# Side-chain swaps in an antibody Fv against a DUF190 domain-containing protein

The target is a DUF190 domain-containing protein from the Terrabacteria group.

Target sequence: MSDGLRLTAFVSDSDLWHHKPVYHEIVRRAQKAGLAGASAFRGIEGYGATGRIHTTRILSLADELPTIVIIVDTRAKIEAFLPQLDELIPGGLATLEPVEILHFSAARQRRAM

Starting Fv, numbered sequentially along each chain: VH: QVQLVQSGAEVKKPGSSVKVSCKASGGTFGDYYMHWVRQAPGQGLEWIGRIDTDDGETNYNQKFKGRATITADKSTSTAYMELSSLRSEDTAVYYCAREKSTSPGHLRYWGQGTLVTVSS VL: QIQLTQSPSSLSASVGDRVTITCSASSSVIFVYWYQQKPGKAPKAWIYYTSNLQSGVPSRFSGSGSGTDYTLTISSLQPEDFATYYCQQIRNGIWTFGGGTKVEIK

Predicted starting complex, target first:
Amino acid sequence: MSDGLRLTAFVSDSDLWHHKPVYHEIVRRAQKAGLAGASAFRGIEGYGATGRIHTTRILSLADELPTIVIIVDTRAKIEAFLPQLDELIPGGLATLEPVEILHFSAARQRRAM
Amino acid sequence: QVQLVQSGAEVKKPGSSVKVSCKASGGTFGDYYMHWVRQAPGQGLEWIGRIDTDDGETNYNQKFKGRATITADKSTSTAYMELSSLRSEDTAVYYCAREKSTSPGHLRYWGQGTLVTVSS
Amino acid sequence: QIQLTQSPSSLSASVGDRVTITCSASSSVIFVYWYQQKPGKAPKAWIYYTSNLQSGVPSRFSGSGSGTDYTLTISSLQPEDFATYYCQQIRNGIWTFGGGTKVEIK
């Protein structure tokens, strides 16, 4: 049984950090920080602080789509990453959720036979 | 073994520029952020800015924005800090310091410091 | 930009004394980091993530705090602990240091 955190960062696919998508920079920094993994998911519809709905169903609203970046790791590693996230999404939203981490055995060994 | 070796002391006149170098050995030069921190005689530590040694992006203390330029040369594993329009209050020891990407938020390794003296 | 105010700015203490240094932030921060500096030398990383001792730091040192108020404590001061201590924080990618606390021999 392993105690962990699920970090969920809420951004727009049009958010930029130094001319790069913020979701990409979050993933890049997570990799460099040695976090176990990070995944970005593009939403097909949603709204944020402006209250305006953005959606792939209508071309004029298919910009600024919601994007979620999810990272799961130990509490210590997630907490150590928070200052970097604070830099990338100033005034933004992220959630932390306690999780139990299950590690599955390799399905088969790599063998030299 | 991580080591940061800085260029030697400099004496400069007001209005000129100085460029301090910081050569890193040990570790991989793209795996960390290089910071510059200064300390005026008898004073505390003051953060100037940093560079991401992977992609070259910089952040600066607003006090120094427009006067400080931080760069890095991956082929020589060397970071640079240039401060222009020098004034007497820029007299300080300038340190480079390394923030490892896997241990964000603190400066584990420091250079020996470079004294920059600005006088007429 | 966050300002860090350290108290006291200096103190005199005897070997064996319990010493507490405070670091107050102008608004809430995530972590505070501590550095030890001796005269003529570069600072050394001392405490990270508020309470974790850097490798080689004696167990008489401890760090604590949250929000705006943070402390560094030395449970029994030793001769090698006379130095200046700086706190540091990061918000929105901007790094700031406290003004330092000089610990001197009484």

All structures and outcomes here are computed predictions, and none has been confirmed by experiment.

## Heavy Asp54→Trp

Q: What does heavy Asp54→Trp, in CDR-H2, do to the starting design?

A: Predicted affinity decreases. Heavy Asp54 forms salt bridges with target Arg28 and Lys32 and rests against the lysine. The tryptophan variant cannot be placed reliably, so its contacts are unknown, but a bulky neutral ring probably makes a poor substitute for an acid between two positive charges. The starting design remains the baseline.

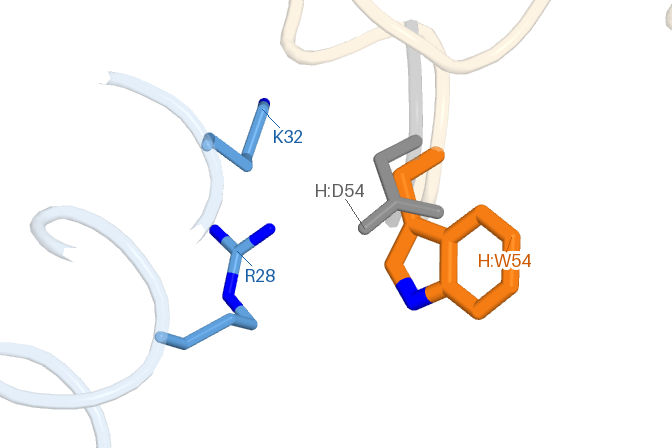
Heavy Asp54→Trp, with the old side chain in gray, the new one in orange, and target Arg28 and Lys32 in blue. These views use one predicted model apiece and draw its polar contacts as dashes; the description keeps to bonds found in a majority of the models.

## Heavy Asp55→Glu

Q: What happens when heavy Asp55→Glu lengthens the neighboring acid?

A: Predicted affinity holds about level. Heavy Asp55 pairs with target Lys20 and Arg28 but lies near the like-charged Glu25, whereas the glutamate only leans on Arg28. Heavy Gly30 and Asp54 also lose polar links to target Lys32, as does heavy Glu57 to target His18. The contacts do not explain why these losses cost so little. The swap is not kept.

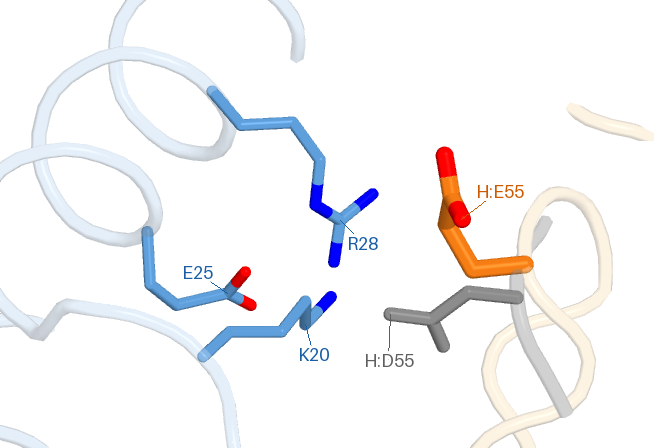
Heavy Asp55→Glu beside target Lys20, Glu25 and Arg28.

## Light Asn92→Arg

Q: How does the design respond to light Asn92→Arg in CDR-L3?

A: Predicted affinity increases. Both residues hydrogen-bond through their backbone to target Asp86. Arginine also lies against target Pro90 and bonds to its backbone, so its reach probably helps, and its positive charge may suit this acidic patch. The swap joins the baseline.

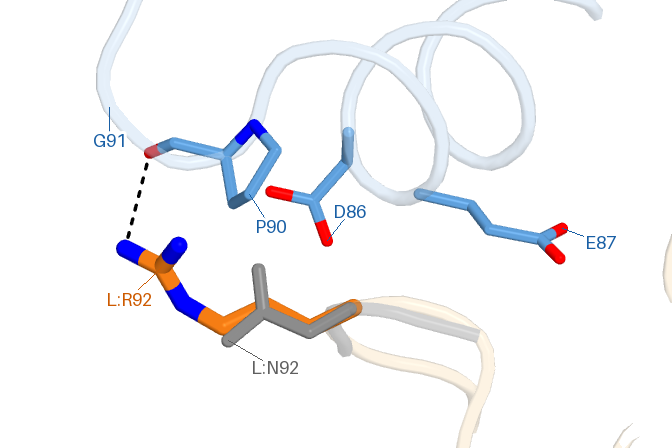
Light Asn92→Arg with target Asp86, Glu87, Pro90 and Gly91.

## Light Phe31→Tyr

Q: Light Phe31→Tyr adds a hydroxyl in CDR-L1. What follows?

A: There is little change in predicted affinity. Either ring sits against target Glu79 and Pro83, and tyrosine adds a hydrogen bond to the Glu79 backbone. That bond may only repay the cost of taking the hydroxyl out of water. The baseline keeps phenylalanine.

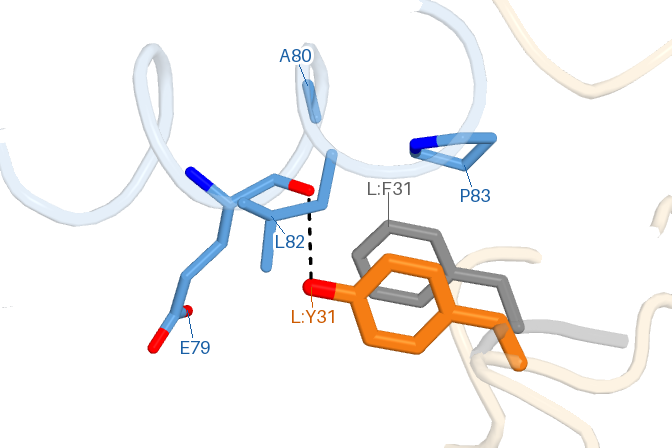
Light Phe31→Tyr near target Glu79, Ala80, Leu82 and Pro83.

## Light Arg92→Asp

Q: What comes of reversing a CDR-L3 charge with light Arg92→Asp?

A: Predicted affinity decreases sharply. The backbone bond to target Asp86 survives, but both contacts with target Pro90 vanish, and the new carboxylate sits close to that of Asp86. Repulsion and lost reach probably outweigh a new contact between light Ile90 and target Pro83. Arginine stays.

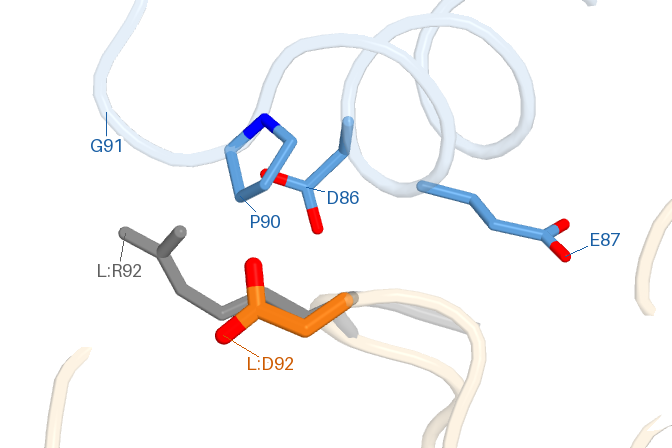
Light Arg92→Asp with target Asp86, Glu87, Pro90 and Gly91.

## Heavy Asp31→Asn and light Gly93→Asn

Q: This step combines heavy Asp31→Asn in CDR-H1 with light Gly93→Asn in CDR-L3. How does it fare?

A: The pair brings a large decrease in predicted affinity. In the baseline, heavy Asp31 only grazes target Lys32, and light Gly93 only grazes target Glu87. The variant has no trustworthy modelled arrangement to compare. Losing a charge near the lysine or a flexible glycine could matter, but neither swap can be singled out. Both are dropped.

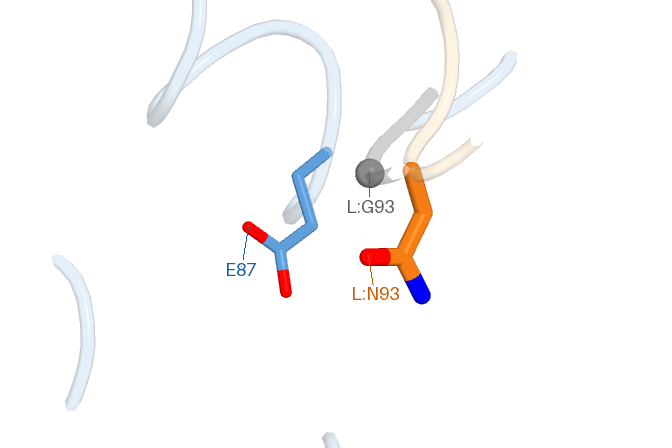
Light Gly93→Asn beside target Glu87.

## Light Phe31→Val

Q: What is the effect of light Phe31→Val, which puts a smaller side chain in CDR-L1?

A: Predicted affinity decreases. Phenylalanine covers target Glu79 and Pro83, while valine makes only glancing contact with Pro83. Since tyrosine is tolerated here, this helix surface seems to call for the breadth of an aromatic ring. The baseline is unchanged.

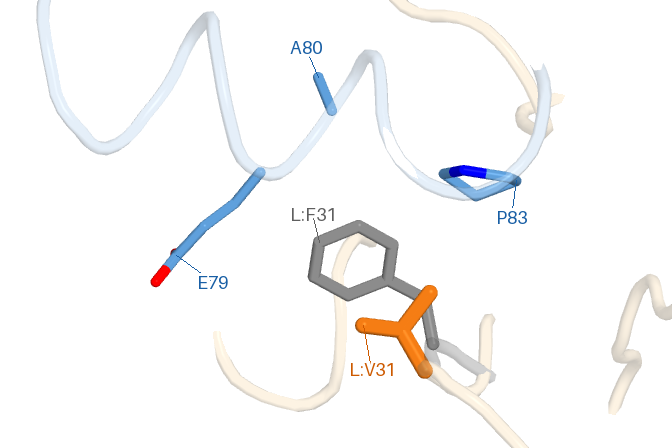
Light Phe31→Val with target Glu79, Ala80 and Pro83.

## Heavy Ser101→Phe

Q: What is the effect of heavy Ser101→Phe, which puts a larger side chain in CDR-H3?

A: The swap increases predicted affinity. Serine and phenylalanine both press against target Lys32, so no new partner explains the result at this step. A plausible reason is that the ring covers more of the hydrocarbon stretch of the lysine. Heavy Phe101 is carried forward alongside light Arg92.

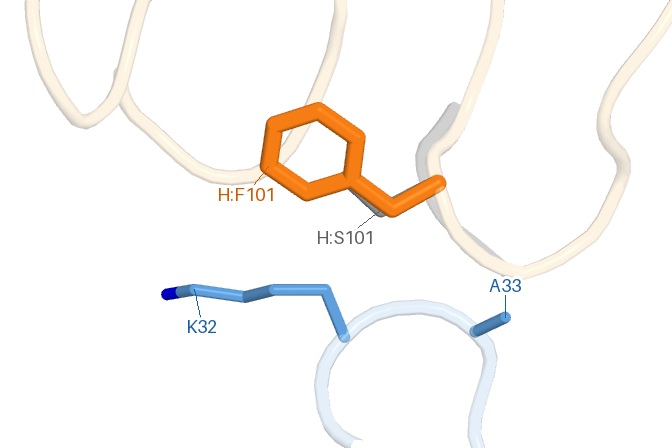
Heavy Ser101→Phe next to target Lys32 and Ala33.

## Heavy Gly30→Thr and heavy Glu57→Val

Q: How do heavy Gly30→Thr in CDR-H1 and heavy Glu57→Val in CDR-H2 perform together?

A: Predicted affinity is about the same. Heavy position 30 just brushes target Lys32 with either residue. Heavy Glu57 touches and hydrogen-bonds to target His18, while valine gives up the bond and nestles against both Trp17 and His18. Nonpolar contact may offset the lost bond, though the swaps are not separated here. Neither is kept.

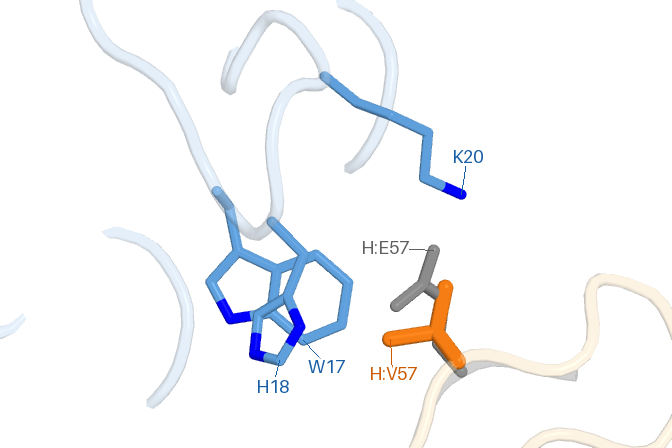
Heavy Glu57→Val with target Trp17, His18 and Lys20.

## Light Gly93→Pro

Q: Where does light Gly93→Pro, in CDR-L3, leave the design?

A: Its predicted affinity decreases. Glycine has marginal contact with target Glu87, and proline has no lasting partner. Next door, light Arg92 loses its backbone bond to target Asp86, which suggests that the rigid proline reshapes the loop. New contacts from heavy Asn59 to target Trp17 and His18, and from light Ile90 to target Pro83, apparently do not compensate. Glycine is retained.

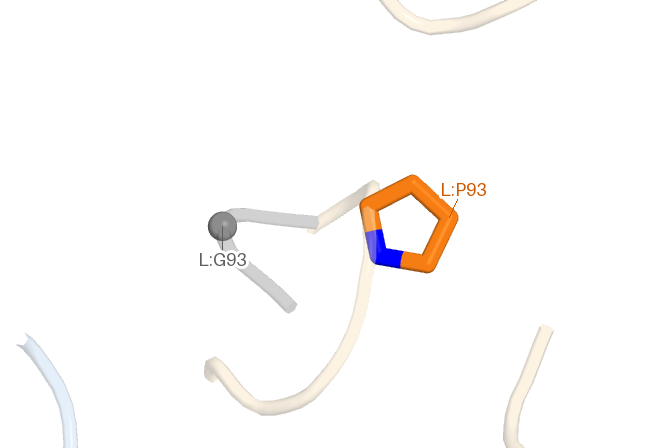
Light Gly93→Pro, with the old binder laid onto the new pose and no target residue near enough to draw.

## Heavy Arg50→Thr

Q: Heavy Arg50→Thr removes a positive charge from CDR-H2. What is the result?

A: The result is a decrease in predicted affinity. Heavy Arg50 forms a salt bridge with target Glu87, although it also lies near the positive target Arg29. Threonine makes no consistent contact, and among other shifts light Arg92 stops resting on target Pro90. The bridge appears to be worth more than relief from the repulsion, and the baseline keeps arginine.

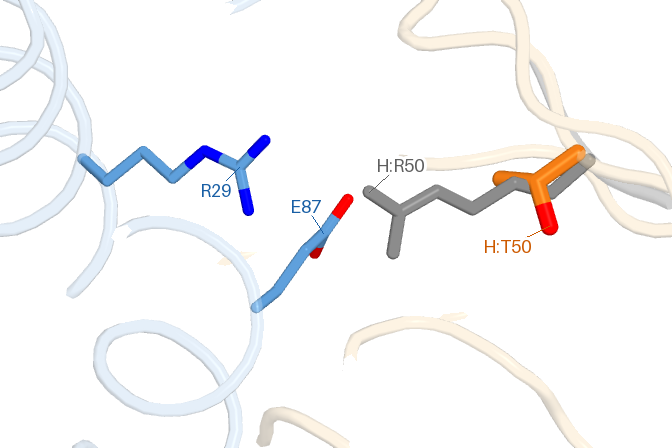
Heavy Arg50→Thr with target Arg29 and Glu87.

## Heavy Asp55→Asn

Q: What happens when heavy Asp55→Asn turns a CDR-H2 acid into an amide?

A: Predicted affinity hardly moves. The salt bridges to target Lys20 and Arg28 fade to faint contacts, but position 55 no longer holds a negative charge near target Glu25. Heavy Glu57 takes over both the Lys20 bridge and the closeness to Glu25, and shifts its hydrogen bond from target His18 to Trp17. These trades may roughly cancel. The swap is not adopted at this step.

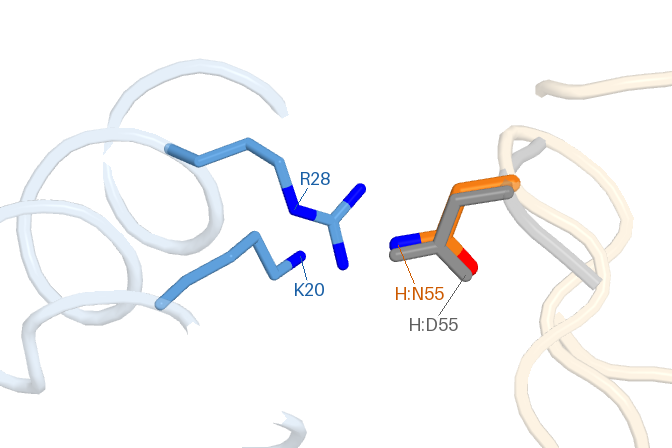
Heavy Asp55→Asn beside target Lys20 and Arg28.

## Heavy Gly30→Thr and heavy Tyr33→Phe

Q: What do two CDR-H1 swaps, heavy Gly30→Thr and heavy Tyr33→Phe, do in combination?

A: They leave predicted affinity essentially unchanged. Heavy position 30 goes from a slight touch on target Lys32 to a backbone hydrogen bond with it. Without its hydroxyl, heavy position 33 loses a hydrogen bond to target Gln84 and instead lies against target Arg29. Gains and losses seem to balance, and the baseline stands.

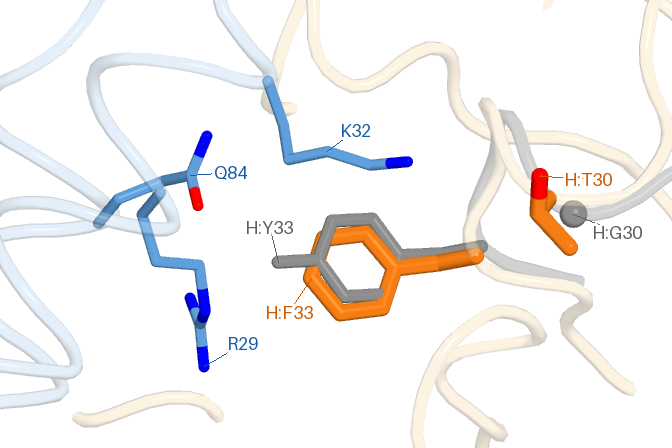
Heavy Tyr33→Phe and heavy Gly30→Thr with target Arg29, Lys32 and Gln84.

## Heavy Tyr33→Phe and heavy Asp55→Asn

Q: What do heavy Tyr33→Phe in CDR-H1 and heavy Asp55→Asn in CDR-H2 do in combination?

A: Together they increase predicted affinity. Heavy Phe33 again trades the bond to target Gln84 for contact with Arg29, and heavy Asn55 again gives up the bridges to target Lys20 and Arg28. Target Lys32 gains a bond from the backbone of heavy Gly30 and a salt bridge with heavy Asp31. Heavy Glu57 moves its hydrogen bond from target His18 to Trp17, and light Arg92 no longer lies against target Pro90.

Heavy Asn55 makes little difference alone, as does heavy Phe33 paired with Thr30, so the gain seems to need the combination, perhaps because it lets CDR-H1 settle around target Lys32. Both swaps enter the baseline.

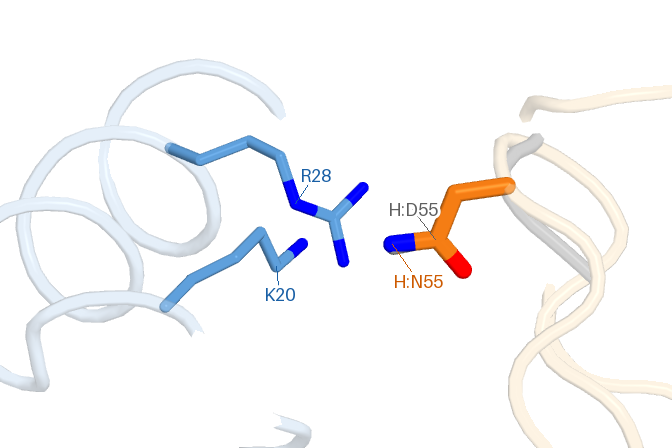
Heavy Asp55→Asn with target Lys20 and Arg28.

## Heavy Met34→Ile

Q: How does heavy Met34→Ile in CDR-H1 compare with the baseline?

A: Predicted affinity stays about level. Neither residue keeps contact with the target, as expected at a position that usually points into the antibody core. Light Phe31 picks up contact with target Ala80, and light Arg92 bonds to the backbone of target Pro90, with no clear benefit. Methionine remains.

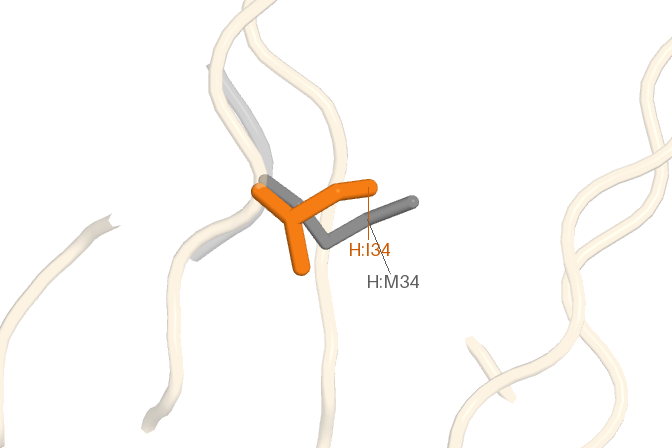
Heavy Met34→Ile, with no target residue close enough to draw.

## Heavy Thr28→Asn

Q: What does heavy Thr28→Asn, also in CDR-H1, do?

A: It makes no appreciable difference to predicted affinity. Neither threonine nor asparagine engages the target consistently, which probably explains the tolerance. The swap is left out.

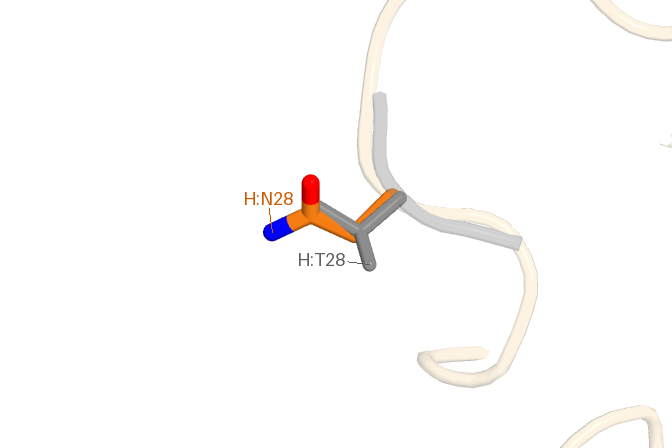
Heavy Thr28→Asn, with no target residue near enough to show.

## The resulting design and what the target wants

The best design carries light Asn92→Arg, heavy Ser101→Phe, heavy Tyr33→Phe and heavy Asp55→Asn. Its predicted affinity is far higher than that of the starting design, and its interface is modelled with confidence.

Final sequence: VH: QVQLVQSGAEVKKPGSSVKVSCKASGGTFGDYFMHWVRQAPGQGLEWIGRIDTDNGETNYNQKFKGRATITADKSTSTAYMELSSLRSEDTAVYYCAREKFTSPGHLRYWGQGTLVTVSS VL: QIQLTQSPSSLSASVGDRVTITCSASSSVIFVYWYQQKPGKAPKAWIYYTSNLQSGVPSRFSGSGSGTDYTLTISSLQPEDFATYYCQQIRRGIWTFGGGTKVEIK

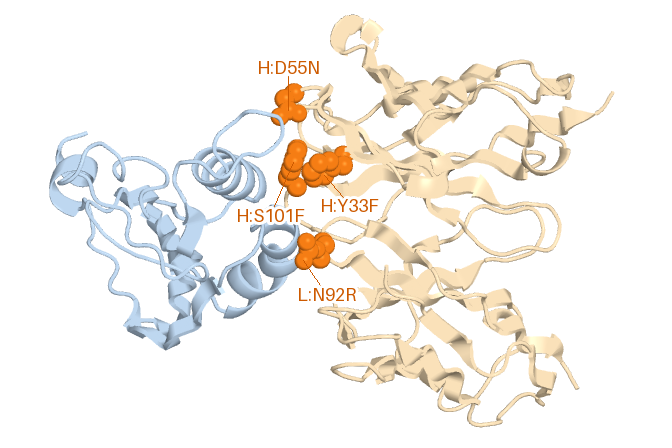
The whole final complex, with the target in pale blue, the binder in pale orange and the side chains that differ from the start as orange spheres.

The predictions favor a binder that matches two oppositely charged helical patches. On the basic one, acids at heavy 31, 52 and 54 pair with target Arg28 or Lys32. Rings fit here too: in the final model, heavy Phe101 covers target Arg29 and Lys32, and heavy Phe33, favored together with heavy Asn55, meets Arg29. Nearby, target Trp17 and His18 appear to accept either glutamate or valine at heavy 57.

On the acidic patch, the predictions favor arginines: heavy Arg50 bridges to target Glu87, light Arg91 bridges to target Asp86, and light Arg92 bonds to Asp86 through its backbone. The contacts of light Arg92 with target Pro90 come and go, so its charge may matter as much as its reach. An aromatic ring at light 31 suits target Glu79 and Pro83. Light Ile30 and Tyr49 and heavy Thr102 and Pro104 supply further packing, though none of them is varied.

The predictions argue against an acid at light 92, a small side chain at light 31, proline at light 93, and giving up the salt bridges of heavy Arg50 or Asp54. Glycine is the safest choice at light 93, since predicted affinity decreases in both variants that replace it, although one of them also changes heavy Asp31.